The starting design was a nanobody of 117 residues, modelled against the ribosomal silencing factor RsfS from Chromatiales. It lay across strands, a helix and neighbouring loops of the target.

Target sequence: MPAEEILEHVVTALENLKAVDLVKLDVRERCNFTDYMVFASGTSDRHLKAMADEAVKELKKHGMRPMNVEGDDTPQTEWVLVDFIDVIVHLMMPETRALYQLEKLWSAPAADPNA

Starting nanobody: QLQLVESGGGLVQAGGSLRLSCTASGSTDLMGWFRQGPGKEREFVAYIFTPIGITYYADSVKGRFTISRDNAKNTLYLQMNSLKSEDTAVYYCAARYIIDDEVYEVWGKGTRVTVSS

Backbone model:
């Protein structure tokens, strides 16, 4: 499945579950292990888990399983990662999202600190 | 300027274990391991988000390698178990960080791991 189709299905699933502040990043020029990153916030740990489950369910309808799901099995979940290889989905509580600034870390080319 | 120093590489028999270390000279926002085997492109191995402990592994090492970080020592670890000849590579520590809204990326010089059969 092309990465753009995976991305489209992921976004559909997250929007259906009313994801907060959904952002898509094309990271093909930023890293070499995935093509896109998707960031979204939820209103509770249950909302994060539900969005992860919906993304997995949506891709399963199209014959694809995630390689991995991390963070969905802890009490007070703050961050769930869903790995579809060419698309990595980050679902986070708003405070966690602001603290780690993952979107910023991947949204621009990295500079050489020694230049 | 931020410096990353890897250590712990060496020669090991297939099925054996090694632990790599990477010490950062200052604060970083994201750290991970990459490797480059003979005649191959550099490939992702693992990275970790601390203190929450979310980890992400390449499929080829999942279940055999464990990434961890000691925040007090600014040291990143890679525990490599059940090593295979395919794991032979130069292993690089890498970091990203943000200063004044600019993103920086720095790499260590690498540590060599050779797995003999």
């Amino acid at each position: 499945m092309p990465a753009e189709e995976i991305l489209e299905h992921v976004v559909t699933a997250l929007e259906n579950l009313k994801a907060v502040d959904l952002v898509k990043l094309d990271v093909r020029e930023r890293c070499n292990f995935t093509d896109y990153m998707v960031f979204a916030s939820g209103t509770s740990d249950r909302h994060l888990k539900a969005m992860a489950d919906e993304a997995v369910k949506e891709l399963k309808k199209h014959g694809m399983r995630p390689m991995n799901v991390e963070g969905d099995d802890t009490p007070q979940t703050e961050w769930v990662l869903v790995d579809f290889i060419d698309v990595i989905v980050h679902l986070m509580m708003p405070e966690t999202r602001a603290l780690y600034q993952l979107e910023k870390l991947w949204s621009a080319p990295a500079a050489d600190p020694n230049a | 300027q931020l410096q990353l120093v890897e250590s712990g590489g060496g020669l090991v028999q297939a099925g054996g274990s090694l632990r790599l270390s990477c010490t950062a000279s200052g604060s970083t926002d994201l750290m991970g391991w990459f490797r480059q085997g003979p005649g191959k492109e550099r490939e992702f191995v693992a990275y970790i988000f601390t203190p929450i402990g979310i980890t992400y592994y390449a499929d080829s090492v999942k279940g055999r390698f464990t990434i961890s970080r000691d925040n007090a020592k600014n040291t990143l670890y890679l525990q490599m178990n059940s090593l295979k000849s395919e794991d032979t590579a130069v292993y690089y520590c890498a970091a990203r960080y943000i200063i004044d809204d600019e993103v920086y990326e720095v790499w260590g010089k690498g540590t060599r791991v050779t797995v003999s059969s």

All structures and binding outcomes described here were computed by a predictive model, and none was measured. Residues are numbered sequentially along each chain, without an antibody numbering scheme.

The binder's Phe44, Tyr47 and Tyr56 gathered around target Phe33, in a loop, while its Phe49 and Ile54 reached Trp79 on a target strand. Binder Asp29, Leu30, Pro51, Ile52, Arg96 and Ile98 met the target's helical region from Tyr100 to Trp106. Binder residues 103 to 105 ran alongside the target's tail, making backbone hydrogen bonds with Ala111 there. Each trial altered the best design so far, called the reference, and was compared with it.

## Trial 1: positions 96 and 103

The likely effect of p.Arg96Glu/p.Val103Ile was weaker predicted binding. Binder Arg96 had hydrogen-bonded to the backbone of target Arg30 and Leu105 and rested on Trp106, while binder Val103 lay against target Lys104, Leu105 and Ala110. The variant could not be placed reliably, so its contacts were unknown. Glutamate cannot donate hydrogen bonds as arginine does, which offered one explanation, but either substitution could have been responsible.

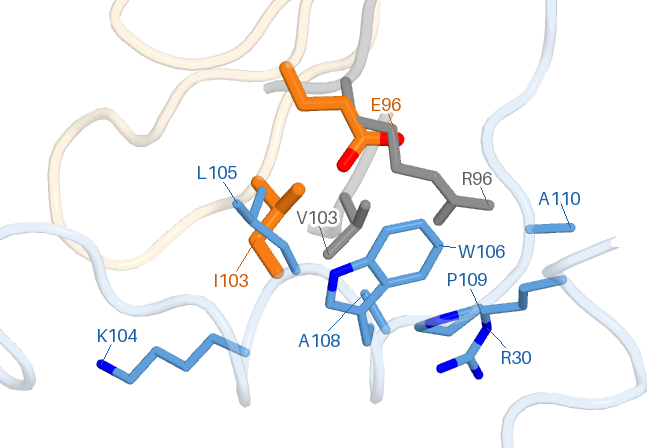
The p.Arg96Glu/p.Val103Ile sites near target Arg30, Leu105 and Trp106, with old side chains gray, new ones orange and target residues blue. Throughout, dashed lines are the polar contacts of just the one model drawn; some don't hold up in repeat predictions, and the text doesn't count them.

## Trial 2: position 55

By the model's reckoning, the p.Thr55Ser variant bound about as well as the reference, which was retained. Threonine and serine both only grazed target Glu70, suggesting that the lost methyl group had contributed little.

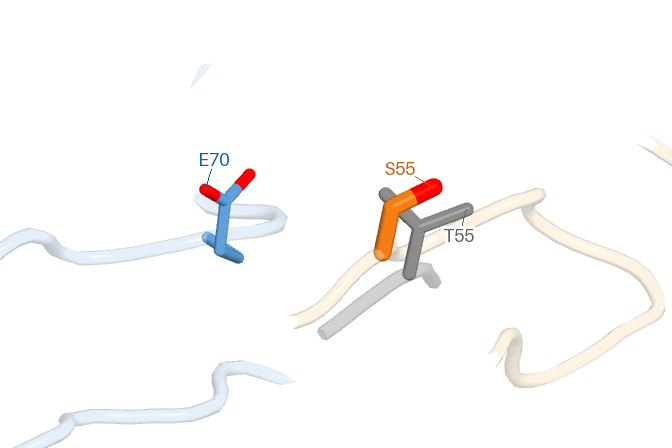
The p.Thr55Ser site beside target Glu70.

## Trial 3: position 29

The p.Asp29Leu substitution left predicted affinity much the same and was not kept. Leucine leaned on Leu105 of the target helix, as aspartate had. Although a hydrocarbon side chain might seem the better partner for leucine, removing the charge brought no evident advantage.

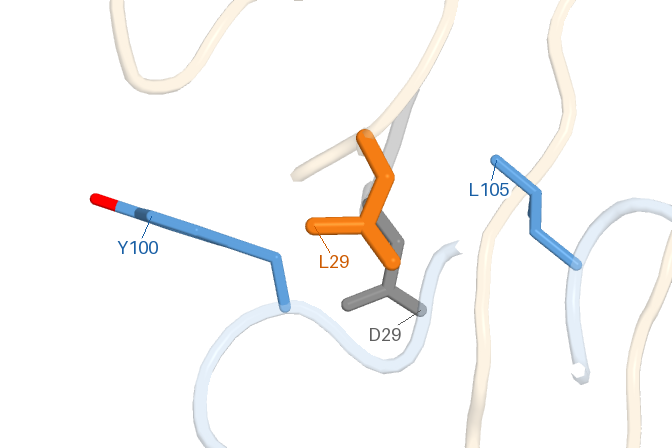
The p.Asp29Leu site with target Tyr100 and Leu105.

## Trial 4: positions 51 and 104

Per the model, p.Pro51Asp/p.Tyr104Phe probably left recognition intact, and the reference stood. Binder Asp51 met target Tyr100 as proline had. Binder Phe104 kept the contacts with target Ala111 and Pro113 but lost that with Asp112, so the tyrosine hydroxyl appeared dispensable.

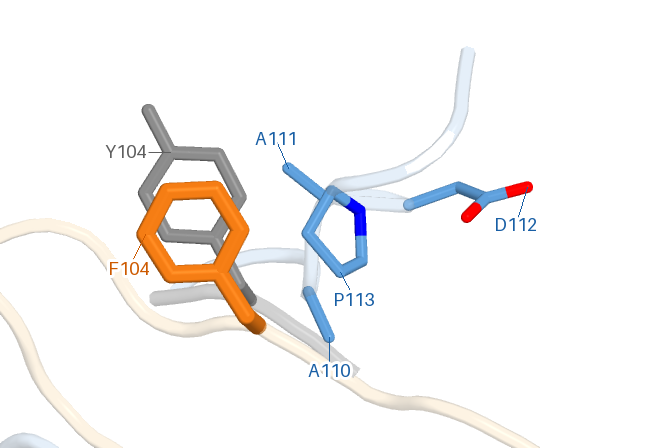
The p.Tyr104Phe site along target Ala111, Asp112 and Pro113.

## Trial 5: position 98

Within the binder, p.Ile98Thr did not appreciably alter computed affinity and was set aside. Isoleucine had touched target Gln101, Lys104 and Leu105, whereas the smaller, more polar threonine reached only Lys104. This part of the helix seemed to tolerate looser packing.

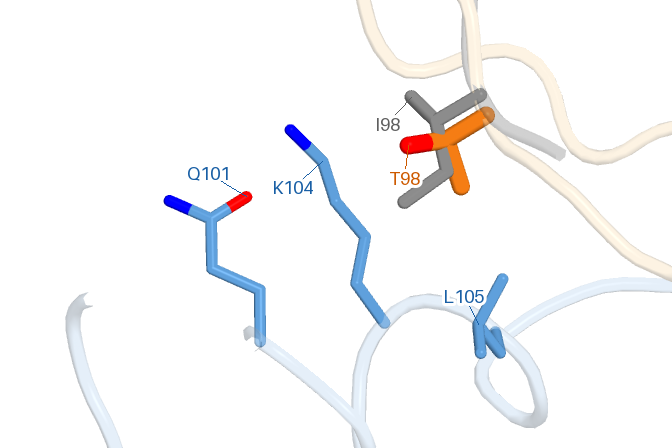
The p.Ile98Thr site facing target Gln101, Lys104 and Leu105.

## Trial 6: position 47

Given p.Tyr47Glu, the variant was expected to surpass the reference in binding, and it became the new reference. Tyrosine had rested on target Phe33, but glutamate only brushed Asn32 and Phe33. Elsewhere, binder Phe44 shifted from target Phe33 to Asn32, binder Ile52 exchanged target Tyr100 for Trp79, and binder Asp101 gained a hydrogen bond to target Gln101. Since glutamate itself touched so little, removing the bulky ring may have let the interface settle differently.

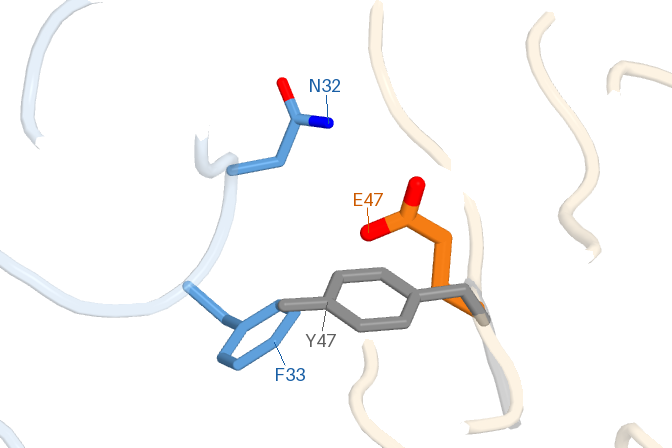
The p.Tyr47Glu site near target Asn32 and Phe33, with the old binder laid onto the new pose.

## Trial 7: positions 103 and 104

The predicted effect of p.Val103Ile/p.Tyr104Val was weaker binding. Binder Val103 had paired its backbone with target Ala111, and binder Tyr104 had covered target Ala111 and Pro113. No dependable pose emerged for the variant. The same had happened with p.Val103Ile in the first trial, hinting at little spare room there, although loss of the neighbouring ring could also have mattered.

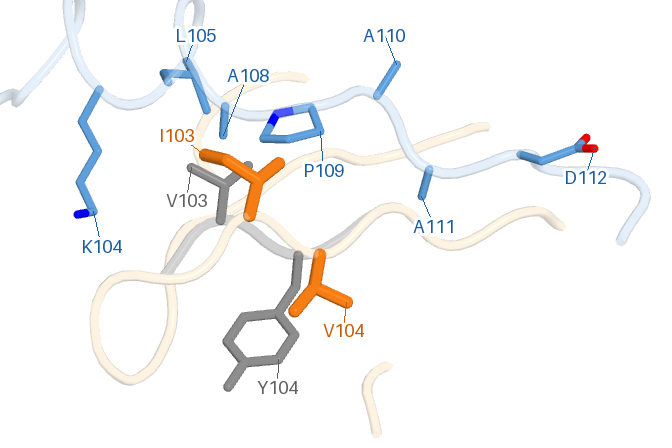
The p.Val103Ile/p.Tyr104Val sites with target Lys104, Leu105, Ala110 and Ala111.

## Trial 8: positions 54 and 56

By the model's reckoning, the p.Ile54Lys/p.Tyr56Phe variant was a stronger binder, and both substitutions were carried forward. Binder Lys54 preserved isoleucine's packing against target Glu70 and Leu81, adding a hydrogen bond to Asn68 and a salt bridge with Asp83. Binder Phe56 met target Phe33 and Ile88 as tyrosine had. Lysine's hydrocarbon stem and charged tip plausibly suited these partly acidic strands, though its contribution was not isolated.

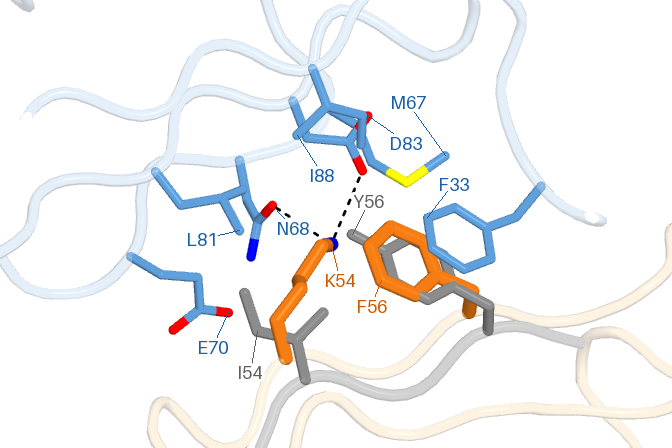
The p.Ile54Lys/p.Tyr56Phe sites among target Phe33, Asn68, Glu70, Leu81, Asp83 and Ile88.

## Trial 9: positions 52 and 105

The p.Ile52Val/p.Glu105Val pair severely compromised predicted affinity. Binder Ile52 had spanned target Glu70, Trp79 and Leu81, but the shorter valine retained only Trp79. Binder residue 105 scarcely met the target in either form, yet nearby Val103 lost its backbone hydrogen bond with target Ala111. The cost could have arisen at the strands, the tail or both.

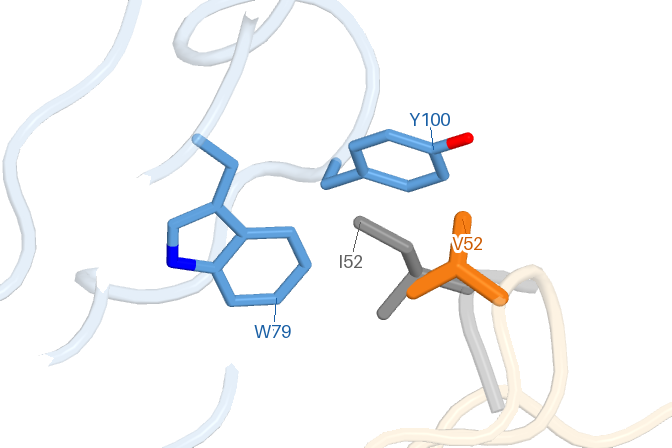
The p.Ile52Val site near target Trp79 and Tyr100, with the old binder laid onto the new pose.

## Trial 10: position 47

Per the model, p.Glu47Tyr probably impaired recognition, and by a wide margin. In this reference, binder Glu47 hydrogen-bonded to target Asn32 and lay against Phe33. The restored tyrosine touched target Phe33 and Trp106 but lacked that bond, and binder Lys54 lost its bond to target Asn68. Tested alone in both directions, glutamate was preferred, perhaps because a slimmer polar side chain fitted this loop better.

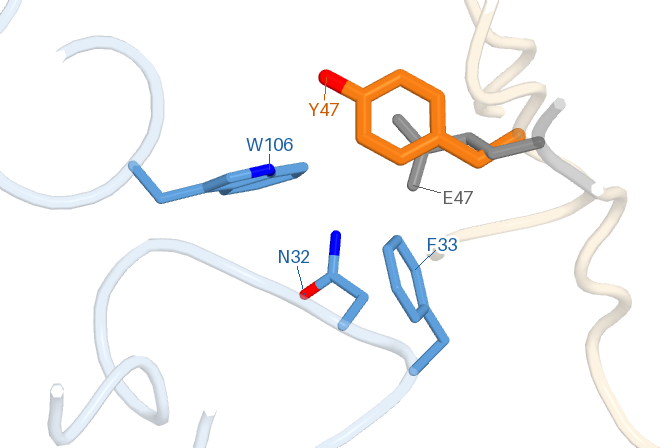
The p.Glu47Tyr site with target Asn32, Phe33 and Trp106.

## Trial 11: positions 49 and 102

Within the binder, p.Phe49Arg/p.Glu102Met sharply decreased computed affinity. Binder Phe49 had nestled among target Phe33, Leu81, His90 and Trp106, whereas binder Glu102 merely skimmed target Ala111. The variant's placement was uncertain. Burying a charge in a largely nonpolar patch seemed the likelier cause, though the pairing left this unproven.

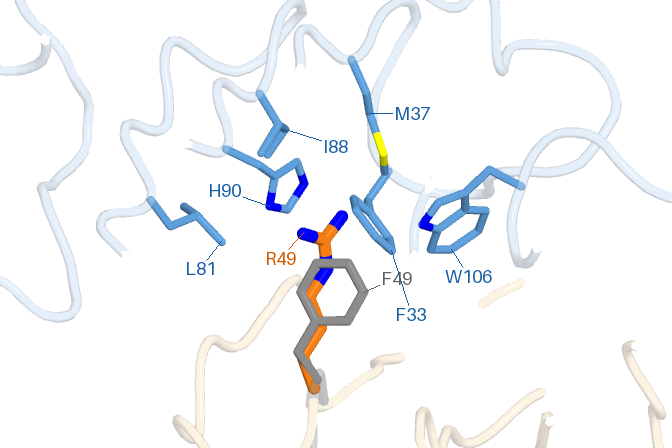
The p.Phe49Arg site among target Phe33, Leu81, His90 and Trp106, with the variant laid onto the earlier pose.

## Trial 12: positions 56 and 98

Given p.Phe56Tyr/p.Ile98Leu, the variant was expected to fall short of the reference in binding. Binder Tyr56 still met target Phe33 and Ile88, and binder Leu98 added target Lys104 to the existing contacts with Gln101 and Leu105. These local contacts did not explain the decline, although the binder's Phe44 and Glu47 both lost their packing against target Phe33.

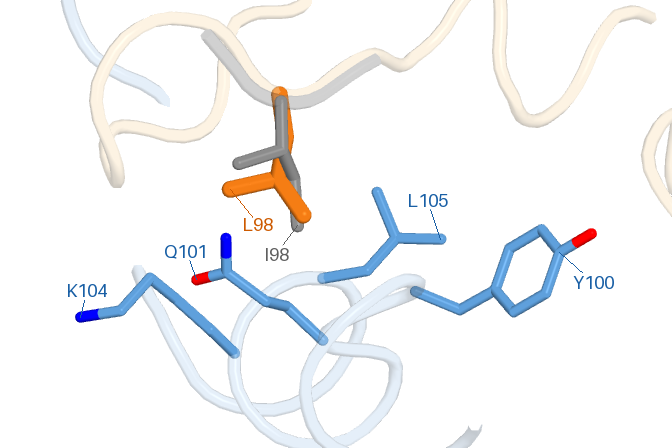
The p.Ile98Leu site beside target Gln101, Lys104 and Leu105.

## Trial 13: positions 29 and 49

The likely effect of p.Asp29Val/p.Phe49Tyr was much stronger predicted binding, and this variant became the reference. Binder Tyr49 kept target Leu81, His90 and Trp106, exchanged Phe33 for Trp79 and Leu102, and formed a hydrogen bond to Trp106. Binder residue 29 moved from target Leu105 to Tyr100, and binder Arg96 gained a bond to the backbone of target Ala108. Tyrosine plausibly supplied a polar anchor while preserving aromatic packing, but valine may have shared the credit.

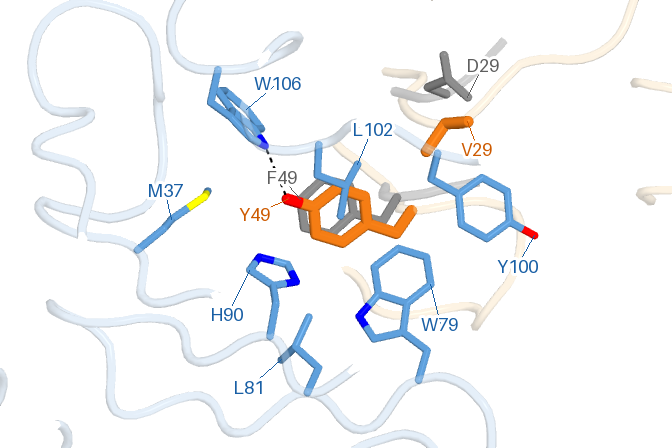
The p.Asp29Val/p.Phe49Tyr sites with target Trp79, His90, Tyr100, Leu102 and Trp106.

## Trial 14: positions 49 and 96

By the model's reckoning, the p.Tyr49His/p.Arg96Lys variant was a far weaker binder. Binder His49 touched only target Phe33, giving up tyrosine's broad packing and its bond to Trp106. Binder Lys96 hardly reached target Leu105 and lacked arginine's bonds to the Leu105 and Ala108 backbone. Keeping a ring and a positive charge was apparently insufficient without the original reach and geometry.

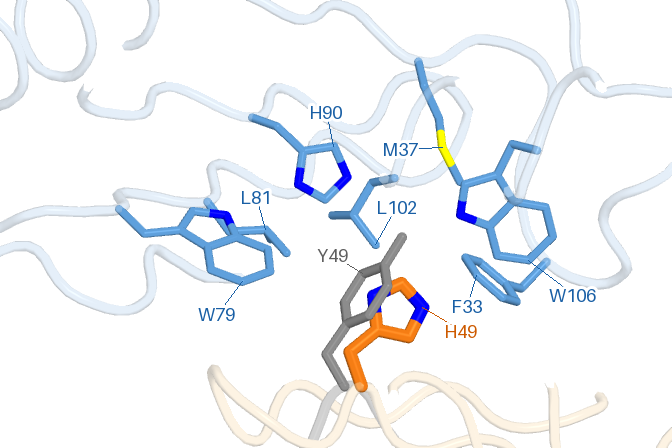
The p.Tyr49His site among target Phe33, Trp79, His90 and Trp106.

## Trial 15: positions 51 and 52

The p.Pro51Ala/p.Ile52Pro pair greatly compromised modelled affinity. Binder residue 51 kept target Tyr100 but lost Trp79, and binder residue 52 kept target Trp79 but lost Glu70 and Leu81. Moving the proline may have reshaped the loop. Like valine earlier, proline also appeared too short to cover the strands.

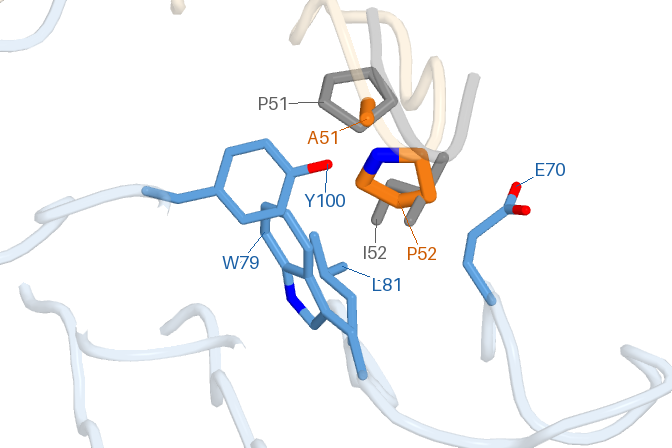
The p.Pro51Ala/p.Ile52Pro sites with target Glu70, Trp79, Leu81 and Tyr100.

## Trial 16: positions 56 and 96

Per the model, p.Phe56Ile/p.Arg96Asp probably impaired recognition severely, and no trustworthy pose was found. Binder Phe56 had rested on target Phe33, and binder Arg96 had bonded to the target backbone despite the nearby positive charge of target Arg30. Aspartate might have complemented that charge, but could not donate those hydrogen bonds. Loss of the aromatic ring may also have contributed.

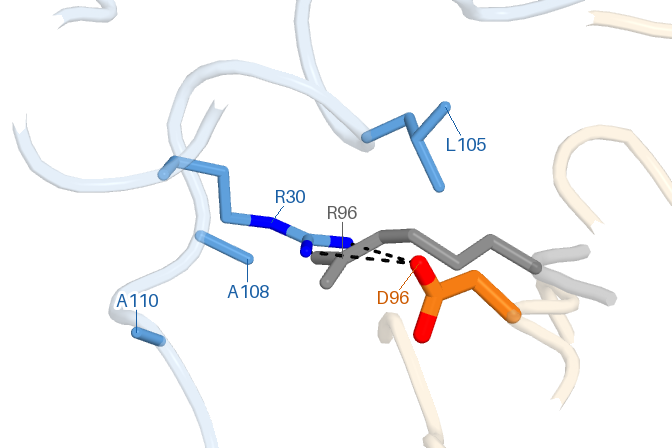
The p.Arg96Asp site near target Arg30, Leu105 and Ala108.

## Trial 17: positions 29 and 30

Within the binder, p.Val29Trp/p.Leu30Phe decreased predicted affinity. Tryptophan met target Tyr100 just as valine had, while binder residue 30 left target Trp106 for Leu102 and Leu105. Binder Glu47 also lost its contacts with target Asn32 and Phe33, suggesting that added bulk at the helix had disturbed the fit elsewhere.

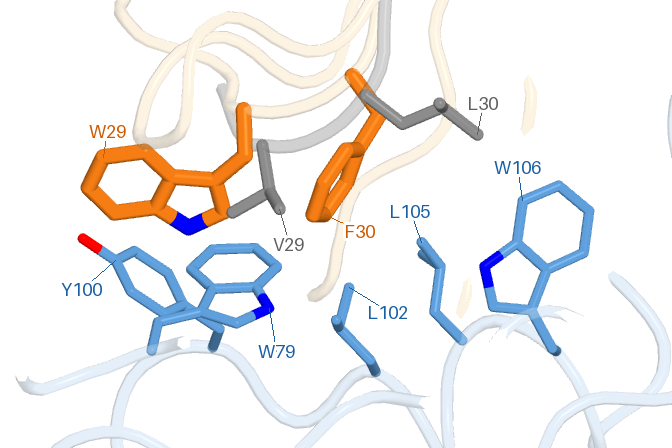
The p.Val29Trp/p.Leu30Phe sites against target Tyr100, Leu102, Leu105 and Trp106.

## Trial 18: positions 56 and 106

Given p.Phe56Leu/p.Val106Leu, binding was expected to fall far short of the reference. Binder Leu56 still met target Phe33, and binder Leu106 packed against target Pro113, which valine had only grazed. However, binder Tyr49 lost its packing and hydrogen bond with target Trp106, and binder Gln1 lost its bond to the backbone of target Pro113. The damage may therefore have been indirect.

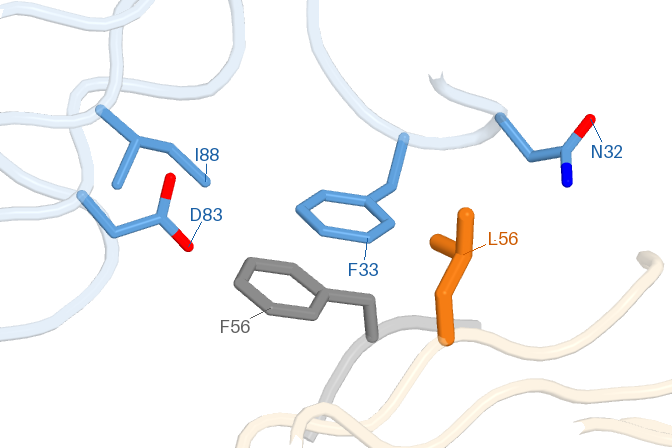
The p.Phe56Leu site with target Asn32, Phe33, Asp83 and Ile88.

## The resulting design

The best design came from trial 13 and carried p.Asp29Val/p.Tyr47Glu/p.Phe49Tyr/p.Ile54Lys/p.Tyr56Phe. It was predicted to bind far better than the starting nanobody, with a confidently modelled interface.

Final nanobody: QLQLVESGGGLVQAGGSLRLSCTASGSTVLMGWFRQGPGKEREFVAEIYTPIGKTFYADSVKGRFTISRDNAKNTLYLQMNSLKSEDTAVYYCAARYIIDDEVYEVWGKGTRVTVSS

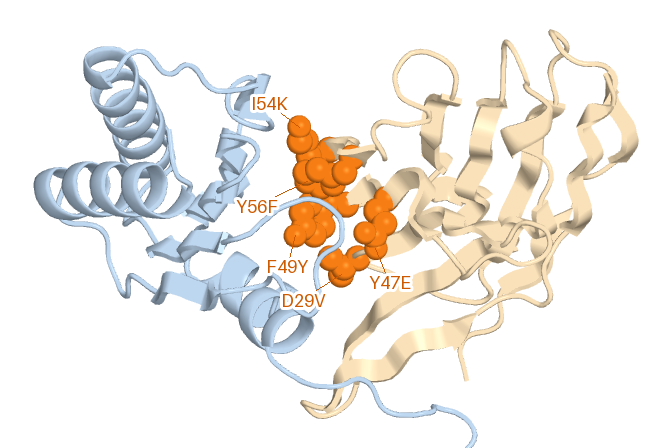
The whole final complex, with the target pale blue, the binder pale orange and side chains that differ from the start as orange spheres.

## What the target wanted

The predictions favored tyrosine at binder position 49, packed between the target's strands and helix and hydrogen-bonded to Trp106, together with valine at binder position 29 against target Tyr100. Over the strands, they favored the binder's Ile52 for its nonpolar reach and Lys54 for its pairing with target Asn68 and Asp83. At the target's Asn32 and Phe33 loop, they favored binder Glu47 and Phe56. Along the helix and tail, the best design retained binder Arg96 as a donor to the target backbone, a compact Val103 and a ring at position 104.

Binder positions 55 and 98 tolerated serine and threonine respectively. The predictions disfavored tyrosine at 47, and variants carrying arginine or histidine at 49, shorter residues at 52, aliphatic residues at 56, any tested replacement of Arg96, isoleucine at 103, or large rings at both 29 and 30. Among these preferences, only that for glutamate over tyrosine at 47 was isolated, and the rest were inferred from paired substitutions.